The target is the K-box domain of MADS-box transcription factor 1 from pea (Pisum sativum). The site spans two leucine-rich helical segments and the loop between them, with charged residues among the hydrophobic ones. The binder is a 66-residue, two-helix minibinder.

Target sequence: ELSSQQEYLKLKARYESLQRSQRNLMGEDLGPLSSKDLETLERQLDSSLKQIRSTRTQFMLDQLGDLQRKEHLLCEANRALRQRMEGYQIN

Starting design: MSALEFAQVSLRDILDLLEILQDAYAAAARDPDPEIIEQILEIADHIIDPAESFLREVRRGRRQNS

Here is the predicted structure of the unmutated complex.
Amino acid sequence: ELSSQQEYLKLKARYESLQRSQRNLMGEDLGPLSSKDLETLERQLDSSLKQIRSTRTQFMLDQLGDLQRKEHLLCEANRALRQRMEGYQIN
Amino acid sequence: MSALEFAQVSLRDILDLLEILQDAYAAAARDPDPEIIEQILEIADHIIDPAESFLREVRRGRRQNS
């Protein structure tokens, strides 16, 4: 089980390796492909992209929820401190 | 290497990279670090955008061949 830093470094290294090999598809490699080959490639890629978009969306929503929870806790702490300060002044 | 073989290898490489990205999201959820999260999100666009461009080109080729 890798840390988030270790997974990022693995991702970056793999990405940079593919860029150096020039196998990252940008443009014109599809001309010779048959209609059936194109259909297969479309299905696989569309499925994988739908999965990653869903994962990214859920990850972002989870991060937002964590930040909202932390903000709520800080607001409660601030309110409690203000109530203590007012208590000292009255009492 | 033929054009078909090159396209299939390139597709395999893109799919593998998306799988590693899935692992990175999972690790970031378990072990959050704001700087690492920022870096993962930034590199993700560099992986996903070309893959989406490739999907668009596949769909264009299918329409022209149909």
């Amino acid at each position: 089980e890798l840390s988030s830093q270790q997974e990022y470094l693995k991702l970056k290294a793999r990405y940079e390796s593919l860029q150096r090999s020039q196998r990252n598809l940008m443009g014109e490699d599809l001309g010779p492909l048959s209609s059936k080959d194109l259909e297969t490639l479309e299905r696989q890629l569309d499925s994988s992209l739908k999965q990653i978009r869903s994962t990214r969306t859920q990850f972002m929503l989870d991060q937002l929820g964590d930040l909202q929870r932390k903000e709520h806790l800080l607001c409660e702490a601030n309110r409690a401190l203000r109530q203590r300060m007012e208590g000292y002044q009255i009492n | 290497m033929s054009a078909l073989e090159f396209a299939q290898v390139s597709l395999r490489d893109i799919l593998d990279l998306l799988e590693i990205l899935q692992d990175a999201y999972a690790a970031a959820a378990r072990d959050p670090d704001p700087e690492i999260i920022e870096q993962i999100l930034e590199i993700a666009d560099h992986i996903i955008d070309p893959a989406e461009s490739f999907l668009r080109e596949v769909r264009r080729g299918r329409r022209q061949n149909s």

All structures and outcomes come from computation rather than experiment. Each variant makes substitutions in the binder, beginning from the best design so far, and is compared with that design.

## Variant 1

L11V and F54V shrink two hydrophobic residues: binder L11 contacts target L41 and L45, and F54 contacts target L30 and L45. Following these substitutions, predicted binding is essentially unaltered, and the starting design stays. V11 keeps both partners while V54 moves to target L25, suggesting that smaller hydrophobic groups can suffice.

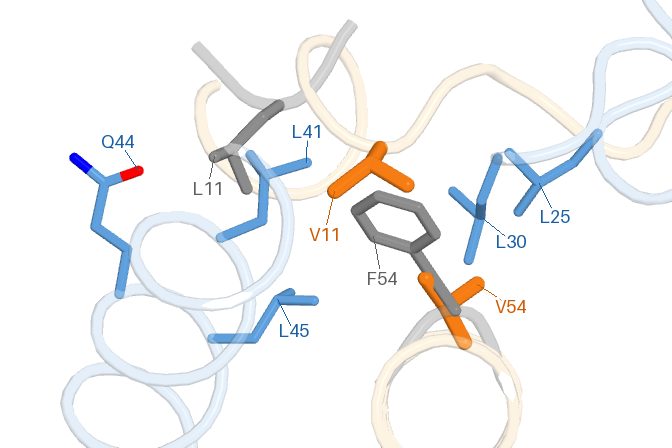
L11V and F54V near target L25, L30, L41 and L45, with old side chains gray, new ones orange and target residues blue. Throughout, dashed lines are the polar contacts of just the one model drawn; the text follows the consensus of the predictions, so the two can differ.

## Variant 2

L11S makes the contact with target L41 and L45 polar, and A24R replaces an alanine lying against target E7. The variant is predicted to bind less strongly. S11 only grazes target L41, and R24 forms no salt bridge with E7. Lost hydrophobic packing is a plausible cause, although the arginine may contribute.

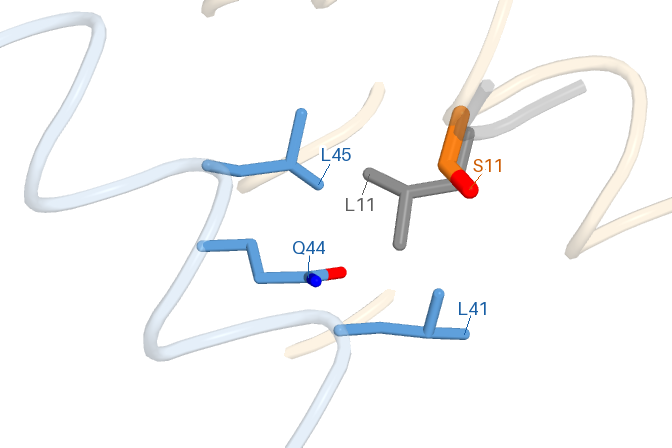
L11S beside target L41, Q44 and L45.

## Variant 3

I20S alters a contact with target K10, L11 and R14; I43L, one with target Y8, L11, K12 and Y15; and H46L, another with Y15. Predicted binding shows little movement, and none is retained. S20 keeps only target L11, L43 loses Y8, and L46 holds Y15. A new salt bridge from binder D23 to target K10 may offset the losses.

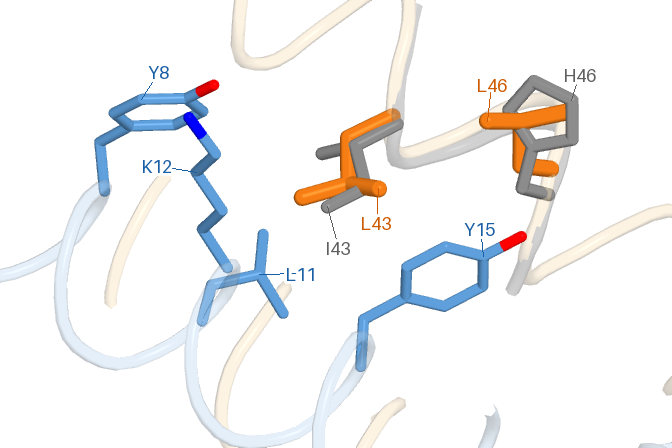
I43L and H46L beside target Y8, L11, K12 and Y15.

## Variant 4

I20D, I47F and F54R replace residues resting, respectively, on target K10, L11 and R14; L11 and Y15; and L30 and L45. Affinity is estimated to be lower than that of the best design so far. D20 forms a salt bridge with target R14, but F47 merely brushes target L18 and R54 has no stable partner. The charge pair probably cannot repay the lost packing.

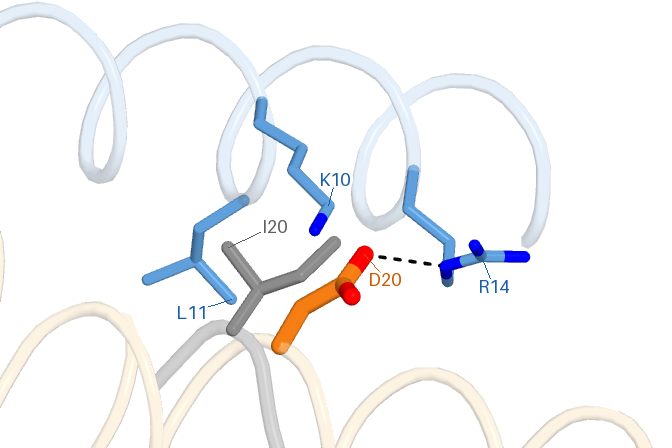
I20D beside target K10, L11 and R14.

## Variant 5

S10W, A27K and F54W add bulk. S10 has no consistent partner, A27 touches target S4 and E7, and F54 touches target L30 and L45. The combination appears detrimental to modeled binding. Yet both tryptophans find target leucines, W10 hydrogen-bonds to target Q22, and K27 pairs with target E1. These contacts do not explain the decline.

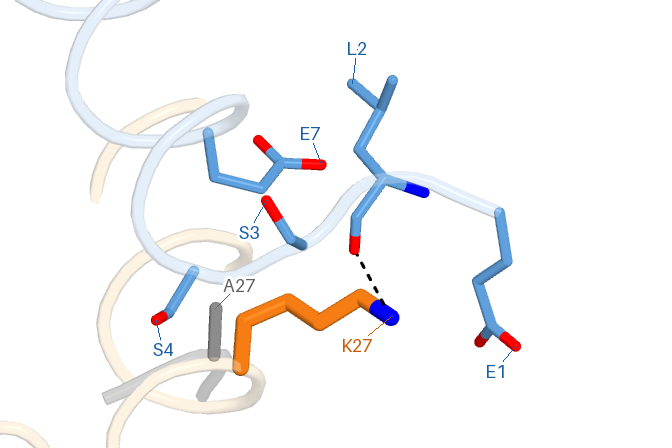
A27K beside target E1, L2, S4 and E7.

## Variant 6

A24Y, I43F and I47F introduce aromatic rings at positions that together contact target E7, Y8, L11, K12 and Y15. Modeling suggests that they loosen binding greatly. No reliable binding arrangement emerges, perhaps because this closely packed region cannot accommodate three added rings.

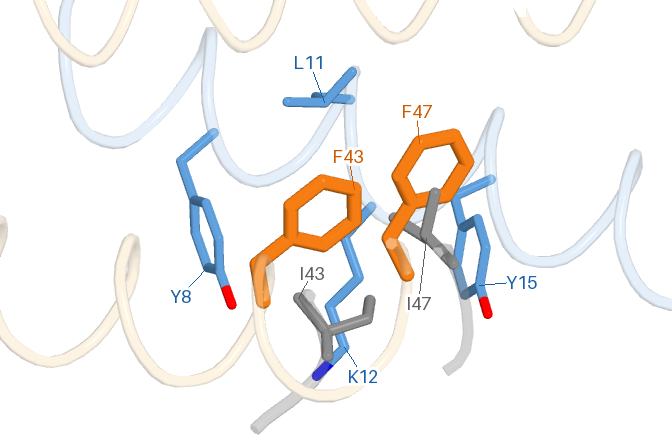
I43F and I47F with target Y8, L11, K12 and Y15.

## Variant 7

S10A changes an unengaged serine, Q22E a glutamine that touches target Q51 and I52 and hydrogen-bonds to T55, and F54V the ring on target L30 and L45. Following these substitutions, predicted binding is reduced. A10 and V54 both reach target L25, but E22 retains only I52. Loss of the T55 hydrogen bond may contribute.

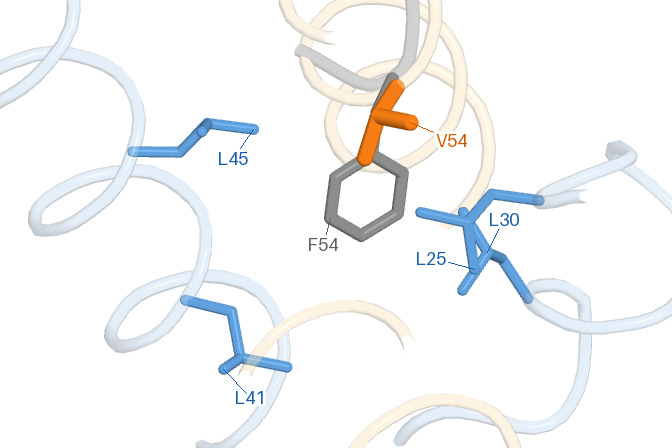
F54V beside target L25, L30, L41 and L45.

## Variant 8

D31Y replaces a loop residue whose backbone hydrogen-bonds to target S4, while F54I removes the ring from target L30 and L45. In the model, the variant binds less strongly. Y31 preserves the backbone bond, whereas I54 scarcely reaches L45. The binder's N-terminus also loses target P32, L33 and D37, so poorer packing around the target loop may be responsible.

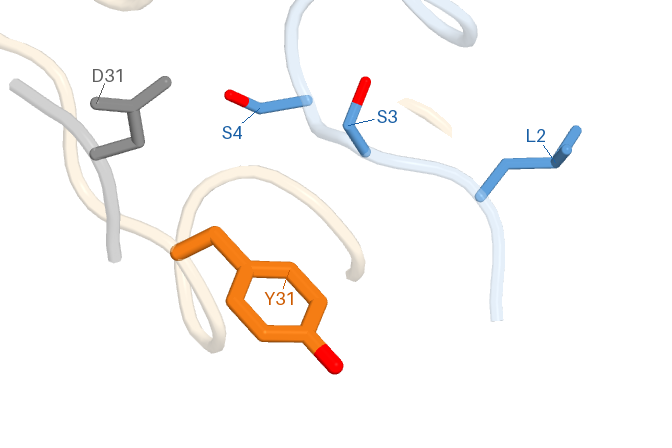
D31Y beside target L2, S3 and S4.

## Variant 9

I36V trims a contact with target S4 and Q5, and Q39L changes a neighbor of target Y8. R62K replaces an arginine that touches target L38 and E39 and pairs with E42. Predicted binding moves upward, and all three are carried forward. V36 and L39 keep their partners, K62 preserves the salt bridge, and binder N65 gains target L38. Leucine may suit the Y8 ring better than polar glutamine, though its effect is not isolated.

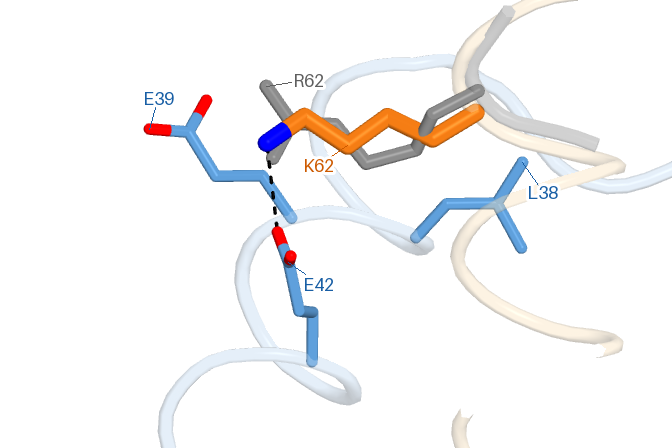
R62K beside target L38, E39 and E42.

## Variant 10

P50W replaces a proline against target L25, and G61D a glycine just reaching target L38. Estimated affinity is probably lower than that of the best design so far. W50 contacts target Y15, L18 and Q22. D61 hydrogen-bonds to the target L30 backbone but approaches target D29, where repulsion could outweigh the gains.

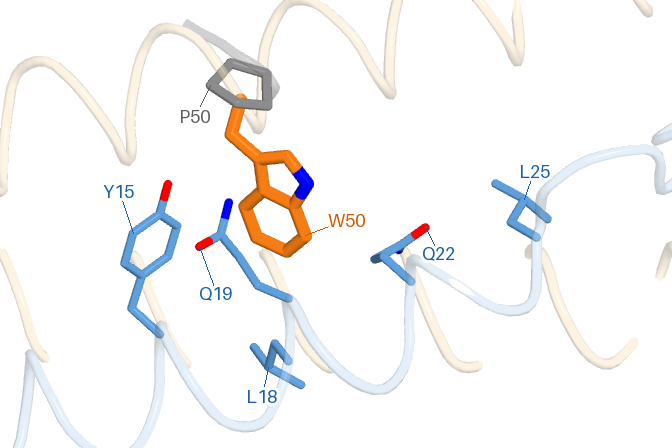
P50W beside target Y15, L18, Q22 and L25.

## Variant 11

V9W and H46V change residues touching target R23 and Y15, respectively. The pair appears detrimental to predicted binding. W9 shifts to target Q22, while V46 keeps Y15. The cost may be indirect, since binder D13 loses its salt bridge to R23 and binder I43 leaves Y15.

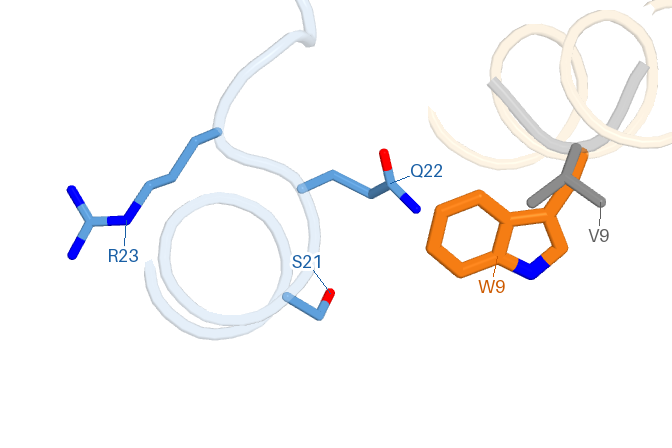
V9W beside target S21, Q22 and R23.

## Variant 12

Q22R replaces the partner of target Q51, I52 and T55, S53M a serine grazing target M26, and F54V the ring now on target G27, L30 and L45. The modeled complex suggests much looser binding. R22 only hydrogen-bonds to Q51, M53 has no lasting contact, and V54 hardly meets L45. Losing packing on both binder helices at once is a likely cause.

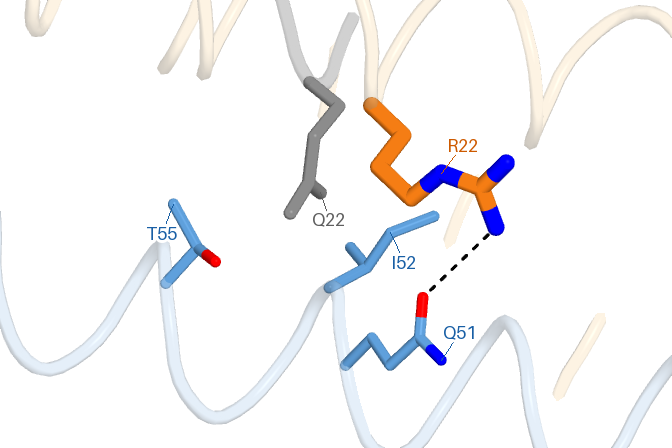
Q22R beside target Q51, I52 and T55.

## Variant 13

H46N alters a contact with target Y15, and F54L one with target G27, L30 and L45. Following these substitutions, predicted binding is sharply reduced. N46 keeps Y15, L54 keeps only L45, and the binder's N-terminal contacts rearrange. The local changes do not readily explain so large a drop.

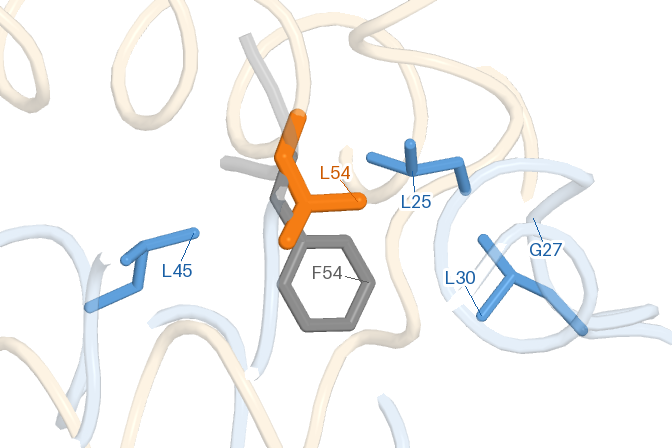
F54L beside target L25, G27, L30 and L45.

## Variant 14

V9Y and F54V change the residues on target R23 and on target G27, L30 and L45. E52G removes a side chain that lies against target L49 and pairs with R53. The variant is computed to bind far less strongly. The binder shifts, with Y9 and G52 making marginal contacts and V54 meeting target L25 and M26. The lost salt bridge and glycine's poor helix propensity may both matter.

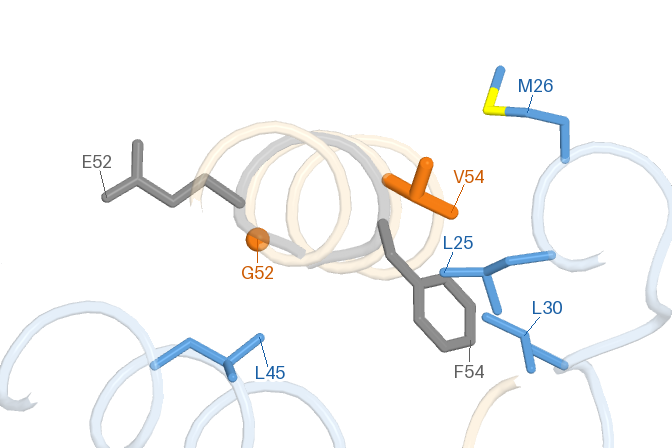
F54V and E52G near target L25, M26, L30 and L45, with the old binder superposed on the new pose.

## Variant 15

I48E introduces an acid where isoleucine touches target I52 and R56, and P50I replaces the proline against target L25. The predicted direction of binding is upward, and both are carried forward. E48 keeps I52 and forms salt bridges with target R53 and R56, while I50 only skims target Y15. Charge complementarity is a plausible reason, although removing proline may also steady the helix.

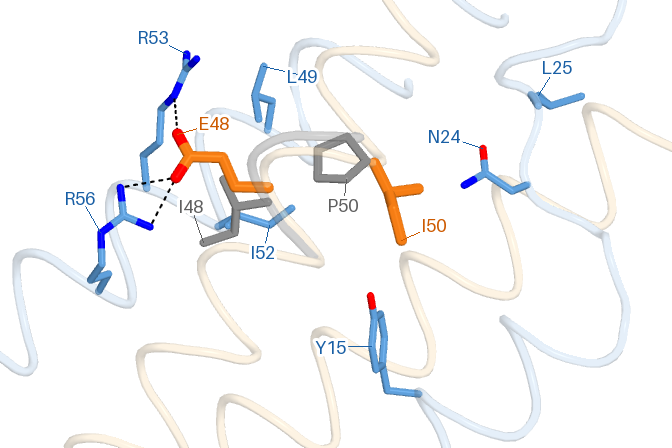
I48E and P50I near target Y15, L25, I52, R53 and R56.

## Variant 16

F6K replaces a ring on target R23, L25 and E28. L18I reshapes a contact with target Q51 and I52, and I43L one with target Y8, L11, K12 and Y15. Affinity is estimated to be slightly higher, making this the best design so far. K6 pairs with E28, I18 adds target S48, and L43 keeps the same partners. Either the salt bridge or the added packing could supply the gain.

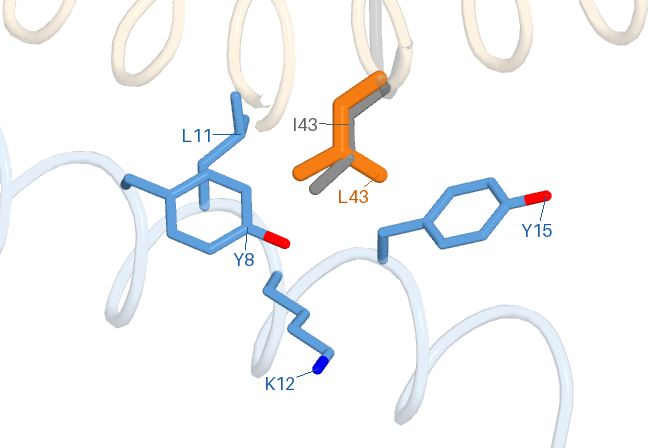
I43L beside target Y8, L11, K12 and Y15.

## Variant 17

F54V shrinks the residue now touching target L25 and L45, and E57K reverses a charge at the edge of target E28 and L30. The pair appears slightly beneficial to predicted binding and is carried forward. V54 keeps both leucines. K57 hydrogen-bonds to the backbone of target M26 and E28 and lies against M26 and L30. Because earlier variants containing F54V bring no gain, lysine's fit to this acidic loop is the likelier contributor, though the surrounding sequence also differs.

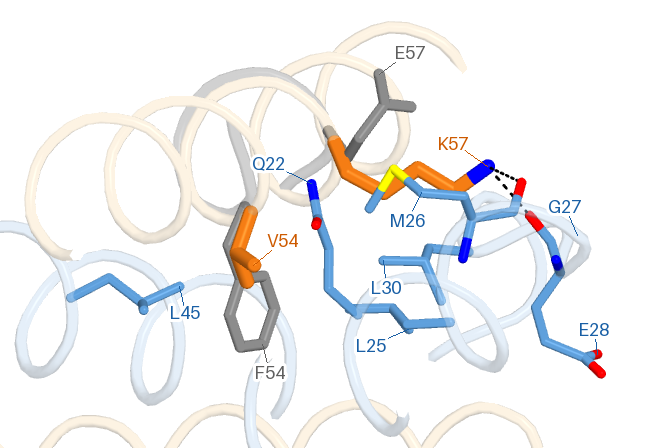
F54V and E57K near target L25, M26, E28, L30 and L45.

## Variant 18

V9Q changes a residue now grazing target S21, and I47A truncates one resting on target L11 and Y15. The modeled complex suggests little change in binding, and neither is retained. Q9 remains peripheral, and A47 only brushes target Y15 and I52. Neighboring binder residues may cover this patch adequately.

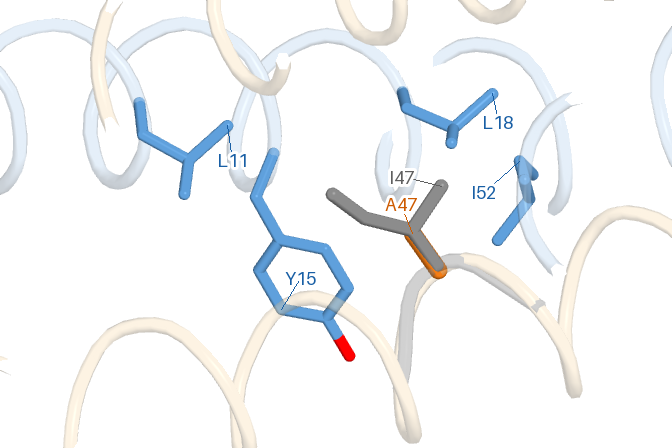
I47A beside target L11, Y15, L18 and I52.

## Variant 19

S10A removes a hydroxyl now hydrogen-bonded to target S21, and I50V shortens a residue on target Y15, L18, Q19 and Q22. Following these substitutions, predicted binding is about the same, and neither is retained. A10 makes only glancing contacts, while V50 keeps all its partners except Q19. The serine's hydrogen bonds apparently add little.

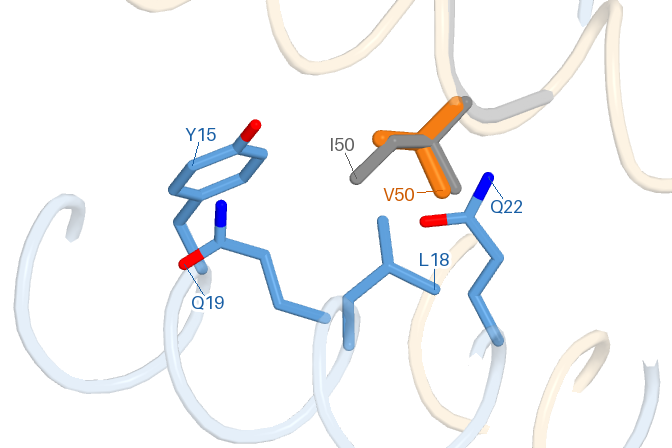
I50V beside target Y15, L18, Q19 and Q22.

## Overall design and target preferences

Variant 17 is the best design overall and is predicted to bind far better than the start. It carries F6K, L18I, I36V, Q39L, I43L, I48E, P50I, F54V, E57K and R62K.

Final design: MSALEKAQVSLRDILDLIEILQDAYAAAARDPDPEVIELILELADHIEDIAESVLRKVRRGKRQNS

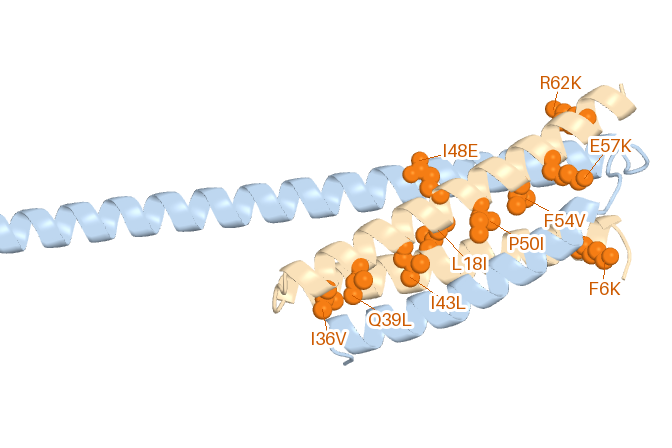
The final complex, with the target pale blue, the binder pale orange and side chains that differ from the start as orange spheres.

The predictions favor a largely aliphatic binding face. Binder L17, I20, L21, L39, I40, L43 and I50 cover the target stripe of Y8, L11, Y15 and L18. Binder L11, I18, V54, L55 and V58 meet target L41, L45, L49 and I52, while binder Y25 lies against target T55, R56 and F59. Around this face, the models favor complementary charges: acids at binder positions 45, 48 and 52 for target R53 and R56, bases at 59 and 62 for target E42, and lysines at 6 and 57 for the target loop around E28.

The predictions disfavor crowding aromatic rings into binder positions 24, 43 and 47 together, and they suggest caution with serine at 11, charge at 22, glycine at 52 and possibly acid at 61. Binder position 54 depends on context: most variants replacing its phenylalanine fare worse, and those that do not have valine against target L25, which alone is no guarantee. Because every variant combines substitutions, these preferences for individual positions remain inferences.